# A nanobody against an AraC-family regulator from Gemmiger

One glutamate stood out on this target, an AraC-family transcriptional regulator from Gemmiger: it projected from a helix and met four side chains of the starting nanobody. All structures and binding outcomes here came from computation, not measurement.

Target sequence: MPTSFTSARITSAVCSKKTINLSLIEYINGVRIKAAQNMIEKTNESISSVAEKTGFMTSAHFRRVFKDATGLSPQQYRQYFKRVNKPEK

Starting nanobody, numbered sequentially along the chain: QVQLQESGGGLVQAGGSLRLSCAASAANTDNFYWGWYRQAPGKERAAAAAAGPYGPGAAADSVKGRFTISRDNAKNTVYLQMNSLKPEDTAVYYCAARRWSRGSPEYWGQGTQVTVSS

Computed backbone of the complex, before any changes:
């Protein structure tokens, strides 16, 4: 069965018949960013590996989309998550 | 189409705090990328803070630790909490918004004056 990434990829292919639907692109990128956040939160994978495994063609594009989505670079997000989820008291 | 209205500006003494608000006329802002920008006299407009829909946002390095952006999707509103204000923070502050995954169009407010006296 397809994963969430595979489902996003299939959805993208189905919607290529006409002018790009900006709402669909936004949805697909949202799915990808949520997957990336989960991977950053749960693993120590490099940012480049996260970009590749979540379906982004380049790390540069991933970093821009990620910052637009979250307000933080992927590295800043990783640091933020560590502080929020492992407070000193 | 979308109108943005800033509020909360004014005169404050150095060391004080202000909270700016920006409300959108949109029915739904869940997917907005919000920005706060400022323009001091004789300077170019510069980003002060930004927030997208999936994270906490960030303030610019020049105001890091003093300014915090936050959003309330239920009220279609973004905030800028400004603490430990300095005279150099004196500027017109602008709210801006766009769909987070799109480069344009971008919507701008009219601006609100913040003046920090010594």
């Amino acid at each position: 069965m397809p994963t969430s990434f595979t489902s996003a990829r299939i959805t993208s292919a189905v919607c290529s018949k006409k002018t790009i639907n900006l709402s669909l692109i936004e949805y697909i990128n949202g799915v990808r960013i949520k997957a990336a956040q989960n991977m950053i939160e749960k693993t120590n994978e490099s940012i480049s590996s996260v970009a590749e495994k979540t379906g982004f063609m380049t790390s540069a594009h991933f970093r821009r989309v990620f910052k637009d989505a979250t307000g933080l670079s992927p590295q800043q997000y990783r640091q933020y998550f560590k502080r929020v989820n492992k407070p000193e008291k | 189409q979308v109108q943005l209205q800033e509020s909360g500006g004014g005169l404050v003494q150095a060391g004080g705090s202000l909270r700016l608000s920006c409300a959108a006329s949109a029915a739904n802002t869940d997917n907005f990328y919000w920005g706060w920008y400022r323009q001091a006299p004789g300077k170019e407009r510069a980003a002060a803070a930004a927030a997208g829909p999936y994270g906490p946002g960030a303030a610019a390095d020049s105001v890091k630790g003093r300014f915090t952006i936050s959003r309330d999707n239920a009220k279609n509103t973004v905030y800028l909490q400004m603490n430990s204000l300095k005279p150099e923070d004196t500027a017109v502050y602008y709210c801006a918004a766009r769909r987070w995954s799109r480069g344009s169009p971008e919507y701008w407010g009219q601006g609100t004056q913040v003046t920090v006296s010594s």

That glutamate, Glu26, formed hydrogen bonds with binder Asn31 and Ser101, paired with Arg99 and touched Trp100. Target Asp68 paired with binder Arg98, while binder Tyr54 lay against target Gly30, Lys34 and Ala69. Each variant was built on the best design so far, the parent.

## Ala58Leu

Carrying Ala58Leu, the binder was predicted to bind better than the parent. In CDR2, alanine had only grazed target Gly71 and Leu72, whereas leucine rested against both. The added nonpolar contact probably outweighed losses elsewhere, including binder Gly57's backbone hydrogen bond to target Thr70. This variant became the parent.

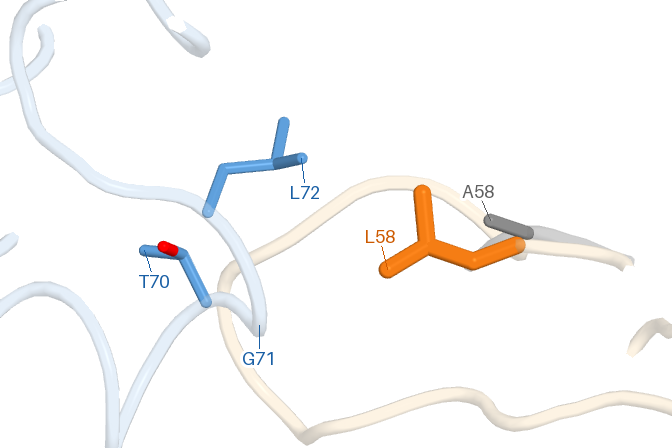
Ala58Leu beside target Gly71 and Leu72, with the old side chain gray, the new one orange and target residues blue. Each close-up shows one of several predicted models, with close polar atoms joined by dashes; the text counts only contacts that most of the models share.

## Gly52Phe and Ser101Ile

The modelled interaction of the Gly52Phe, Ser101Ile variant was far weaker than the parent's. Phe52 reached target Thr70 and Gly71, but in CDR3, Ile101 could not keep serine's hydrogen bond to target Glu26. The pose shifted, and binder Trp100 lost Glu26 too. Neither swap was kept.

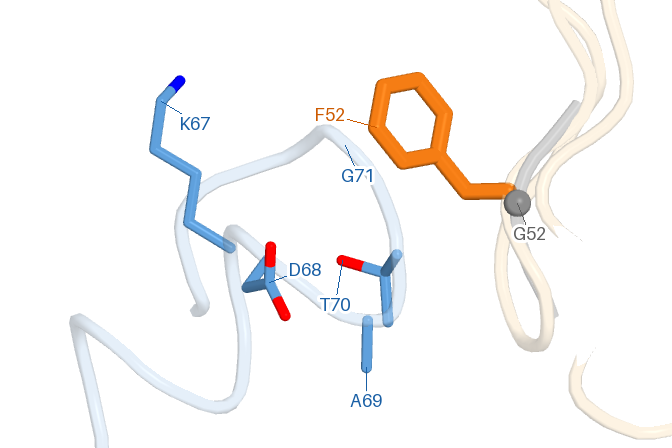
Gly52Phe near target Ala69, Thr70 and Gly71.

## Tyr33Arg and Leu58Gly

There was reason to expect stronger binding from Tyr33Arg with Leu58Gly. In CDR1, Tyr33 had touched target Gly71; arginine instead formed a salt bridge with Asp68. Gly58 gave up most of leucine's contact, the pose shifted, and the Gly57 backbone bond returned. The charge pair plausibly helped, though its share was not isolated. Both swaps entered the parent.

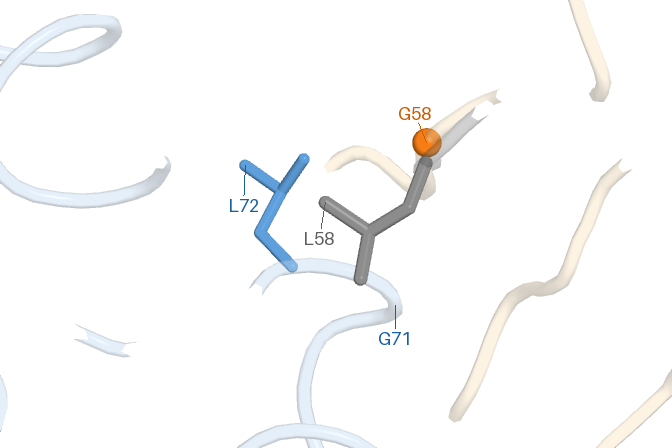
Leu58Gly beside target Gly71 and Leu72.

## Pro53Asp and Tyr54His

With Pro53Asp and Tyr54His, the binder was predicted to bind far worse, and no reliable pose emerged. Pro53 had touched target Ala69, while Tyr54 had covered Gly30, Ile33, Lys34 and Ala69. Losing proline's rigidity or shrinking the ring may have unsettled CDR2. The parent stayed.

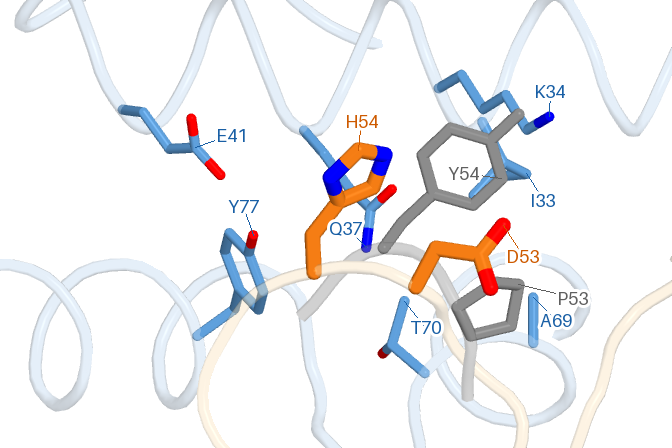
Pro53Asp and Tyr54His near target Ile33, Lys34, Gln37 and Ala69.

## Phe32Leu and Tyr54Phe

The Phe32Leu, Tyr54Phe variant lost predicted strength against the parent and was dropped. Phe54 kept tyrosine's hydrogen bonds to the backbone at target Gln37 and Ala69, as the model assigned them, but lost Ile33. Position 32 made no steady target contact with either side chain, yet its neighbour Asn31 let go of target Glu26, so an indirect effect on CDR1 was possible.

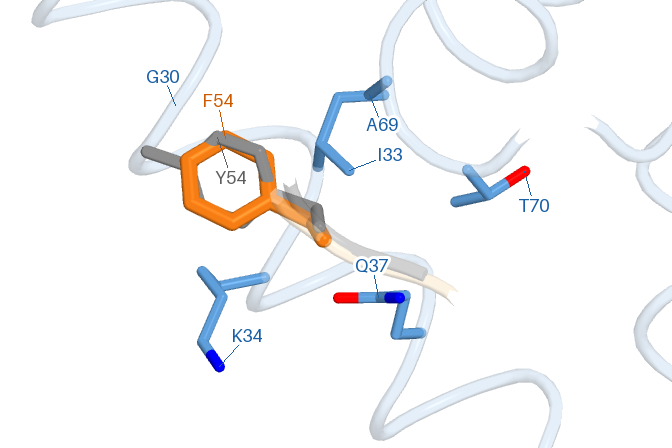
Tyr54Phe among target Gly30, Ile33, Lys34 and Ala69.

## Tyr54Trp and Ser101Pro

Tyr54Trp with Ser101Pro was expected to weaken binding greatly. The model could not place this binder with confidence. Tryptophan may have been too bulky for tyrosine's niche, and proline removed the serine that had bonded to target Asp68 through a backbone hydrogen bond. Both were discarded.

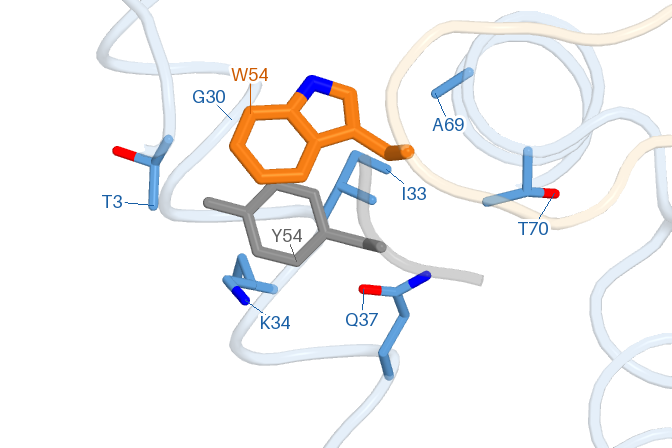
Tyr54Trp near target Ile33, Lys34 and Gln37.

## Gly52Phe and Ser101Ile with Arg33 and Gly58

Carrying Gly52Phe and Ser101Ile, the binder was now predicted to outperform its parent. Phe52 covered target Ala69, Thr70 and Gly71, which glycine had merely skimmed. Ile101 traded serine's bond to Asp68 for contact with target Ile25 and Glu26.

The same pair had fared far worse alongside Tyr33 and Leu58. This parent had already lost the hydrogen bond from Ser101 to Glu26, so replacing serine perhaps cost less. Both swaps were carried forward.

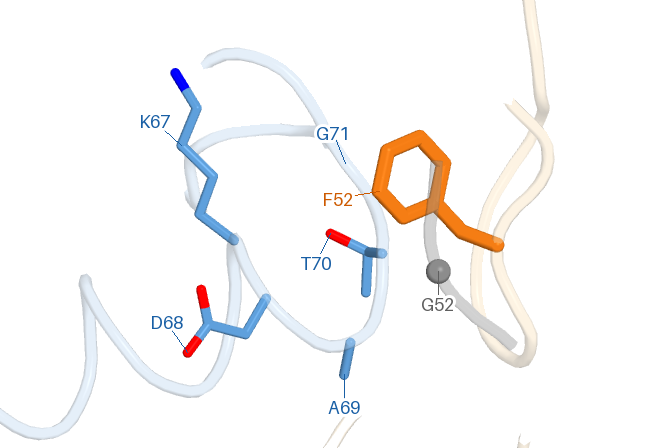
Gly52Phe against target Ala69, Thr70 and Gly71.

## Arg33Tyr and Ile101Phe

The computed interaction of the Arg33Tyr, Ile101Phe variant fell far below the parent's. Tyr33 exchanged the salt bridge with target Asp68 for a hydrogen bond to its backbone. Phe101 touched target Glu26 but missed Ile25, and binder Arg99 lost its Glu26 pairing. Losing two salt bridges probably hurt, and the parent stood.

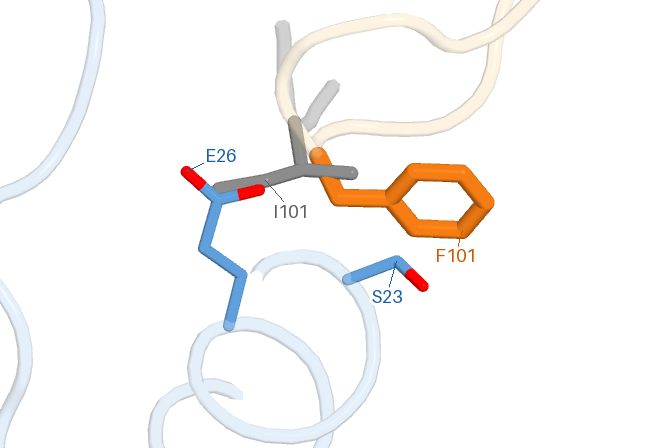
Ile101Phe near target Ser23 and Glu26.

## Phe52Gln and Arg102Gln

There was reason to expect weaker binding from Phe52Gln with Arg102Gln. Gln52 touched the same target residues as phenylalanine. Arg102 had paired with target Asp68 despite lying near the like-charged Arg64; glutamine lost that bridge, and binder Arg33 lost its own. Relieving the repulsion apparently did not compensate, and the variant was set aside.

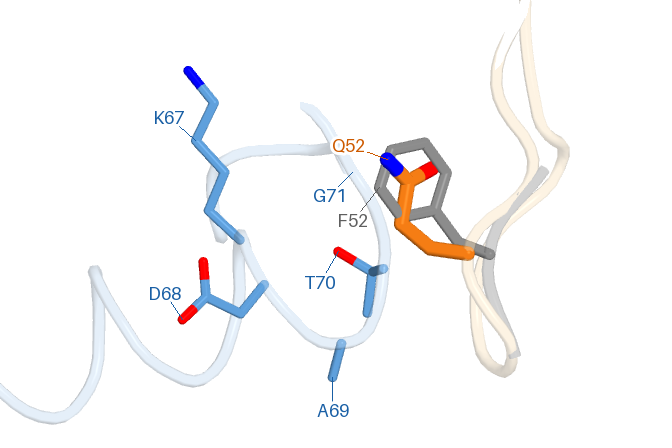
Phe52Gln beside target Ala69, Thr70 and Gly71.

## Pro53Gln and Ile101Leu

Bearing Pro53Gln and Ile101Leu, the binder was predicted to bind far worse, with no dependable pose. Pro53 had hardly touched target Ala69, so any role was probably in shaping the loop. Leucine branches differently from isoleucine and may have fitted target Ile25 and Glu26 less well. Neither was retained.

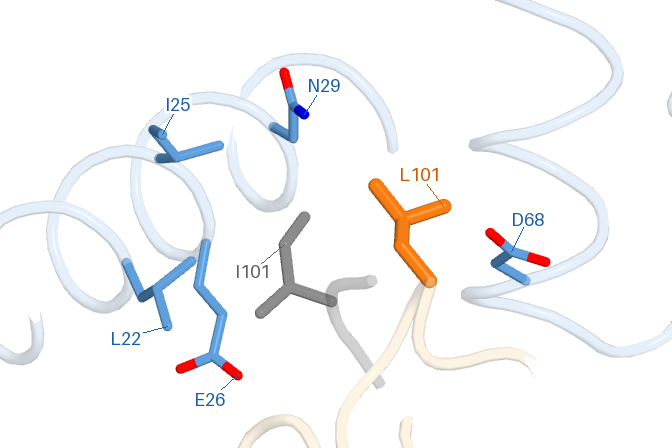
Ile101Leu, overlaid on the parent's pose, near target Ile25 and Glu26.

## Ile101Gly

The Ile101Gly variant lost much of the parent's predicted strength and was dropped. Glycine gave up target Ile25 and Glu26, and binder Arg99 lost its salt bridge to Glu26. New contacts from binder Arg98 and Trp100 did not make up for this. The lone swap suggested that isoleucine both supplied nonpolar contact and steadied CDR3.

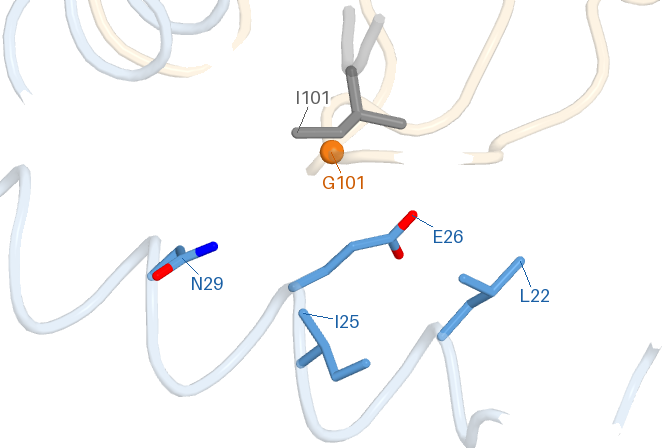
Ile101Gly near target Ile25, Glu26 and Asn29.

## Arg33Phe and Arg99His

Arg33Phe with Arg99His was expected to make binding far weaker, and the binder's placement became uncertain. The arginines had paired with target Asp68 and Glu26, respectively. Uncharged phenylalanine and mostly neutral histidine were unlikely to replace those bridges. The parent remained.

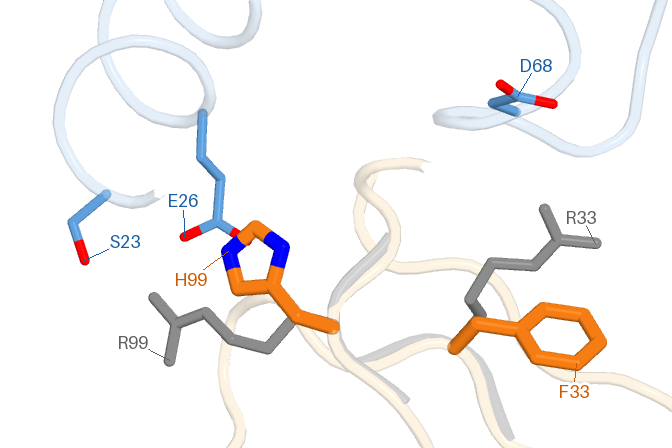
Arg33Phe and Arg99His, overlaid on the parent's pose, near target Glu26 and Asp68.

## Tyr54Gly

Carrying Tyr54Gly alone, the binder was predicted to bind far worse and found no trustworthy pose. Tyrosine had spanned target Gly30, Ile33, Lys34, Ala69 and Thr70. Glycine removed the ring and added flexibility, which suggested that Tyr54 anchored CDR2. Tyrosine stayed.

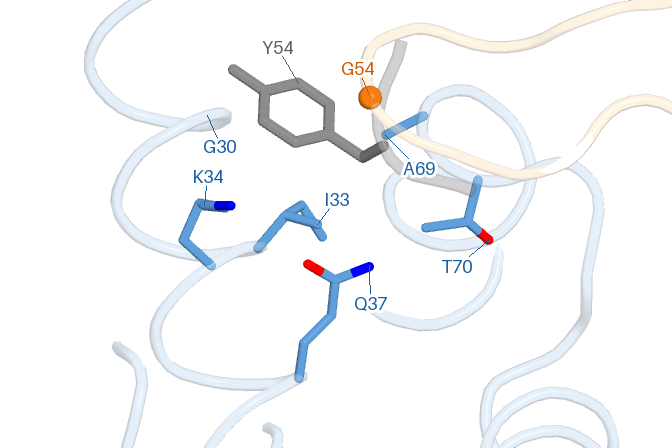
Tyr54Gly, overlaid on the parent's pose, near target Ile33, Lys34 and Ala69.

## Pro53Leu and Tyr54Thr

The modelled interaction of the Pro53Leu, Tyr54Thr variant was far weaker, and its geometry was unresolved. Threonine offered a hydroxyl but was probably too short to span target Ile33 and Ala69, while leucine lifted proline's backbone constraint. Both were discarded.

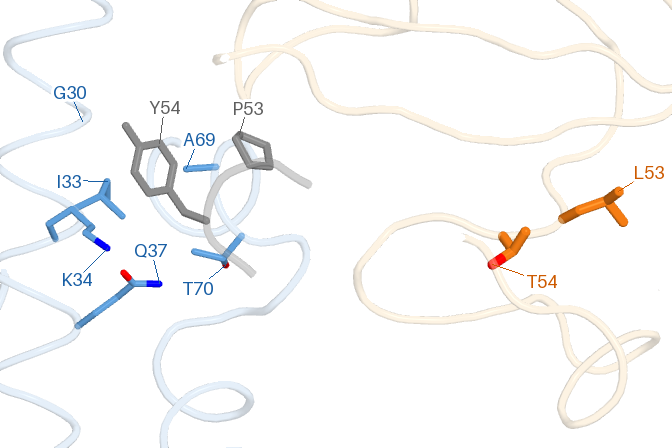
Pro53Leu and Tyr54Thr, overlaid on the parent's pose, near target Ile33, Lys34 and Ala69.

## Pro53Ile and Tyr54Phe

There was reason to expect much weaker binding from Pro53Ile with Tyr54Phe, which yielded no convincing pose. Phe54 had held its place against target Gly30, Lys34 and Ala69 in an earlier parent. That cast suspicion on the loss of Pro53, although the backgrounds differed. The parent was unchanged.

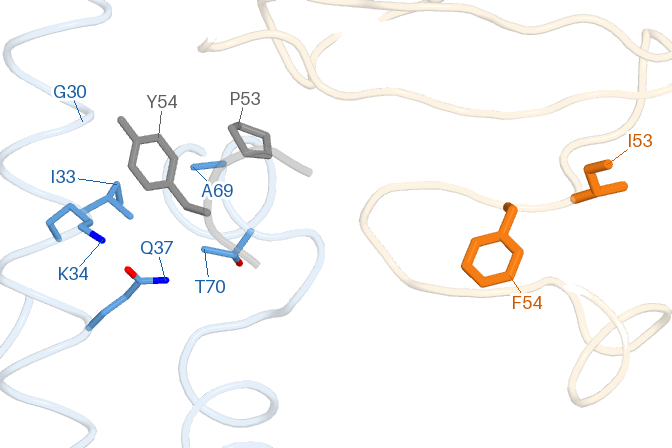
Pro53Ile and Tyr54Phe, overlaid on the parent's pose, near target Gly30, Lys34 and Ala69.

## Arg99Glu and Trp100Phe

With Arg99Glu and Trp100Phe, the binder was predicted to bind far worse. Glu99 put a negative charge beside target Glu26, where arginine had formed a salt bridge. The smaller Phe100 kept target Asn29, Asp68 and Ala69 but lost Glu26 and Val65. Repulsion and reduced coverage may both have contributed. Neither swap was kept.

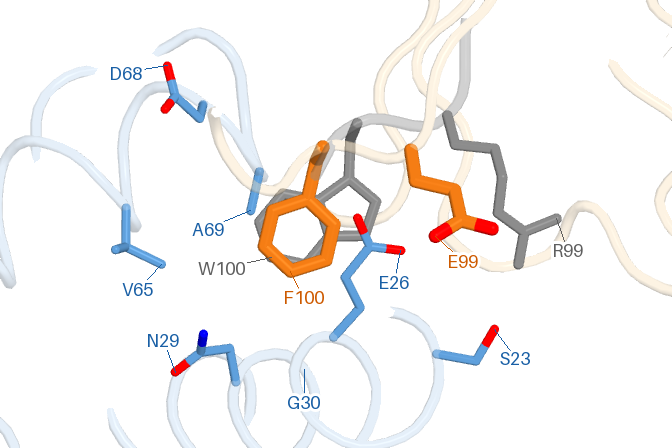
Arg99Glu and Trp100Phe near target Glu26, Asn29, Val65 and Asp68.

## The overall best design

The best design differed from the start by Tyr33Arg, Gly52Phe, Ala58Gly and Ser101Ile. It was predicted to bind far better, with a confidently modelled interface.

Final sequence: QVQLQESGGGLVQAGGSLRLSCAASAANTDNFRWGWYRQAPGKERAAAAAAFPYGPGGAADSVKGRFTISRDNAKNTVYLQMNSLKPEDTAVYYCAARRWIRGSPEYWGQGTQVTVSS

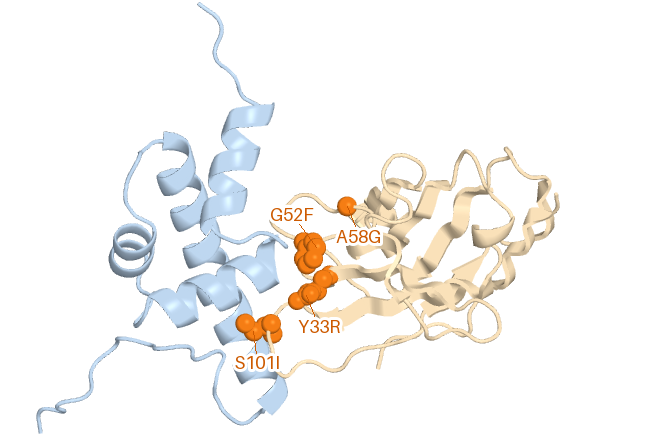
The final complex, with the target pale blue, the binder pale orange and side chains that differ from the start as orange spheres.

## What this target wanted from a binder

The predictions favored positive charge facing the target's two acids: binder Arg99 at Glu26, and Arg33 and Arg102 at Asp68. They also favored broad side chains over the surrounding surface, with binder Tyr54 across target Gly30, Ile33, Lys34 and Ala69, Trp100 reaching Asn29 and Val65, and Ile101 against Ile25. Binder Phe52 covered target Ala69 to Gly71, but it and Ile101 helped as a pair only once Arg33 and Gly58 were present.

The predictions argued against neutralizing those arginines, placing an acid beside target Glu26, or replacing binder Tyr54 or Pro53. Most of these lessons came from paired swaps, and only Tyr54 and Ile101 among the final side chains were tested by removal alone.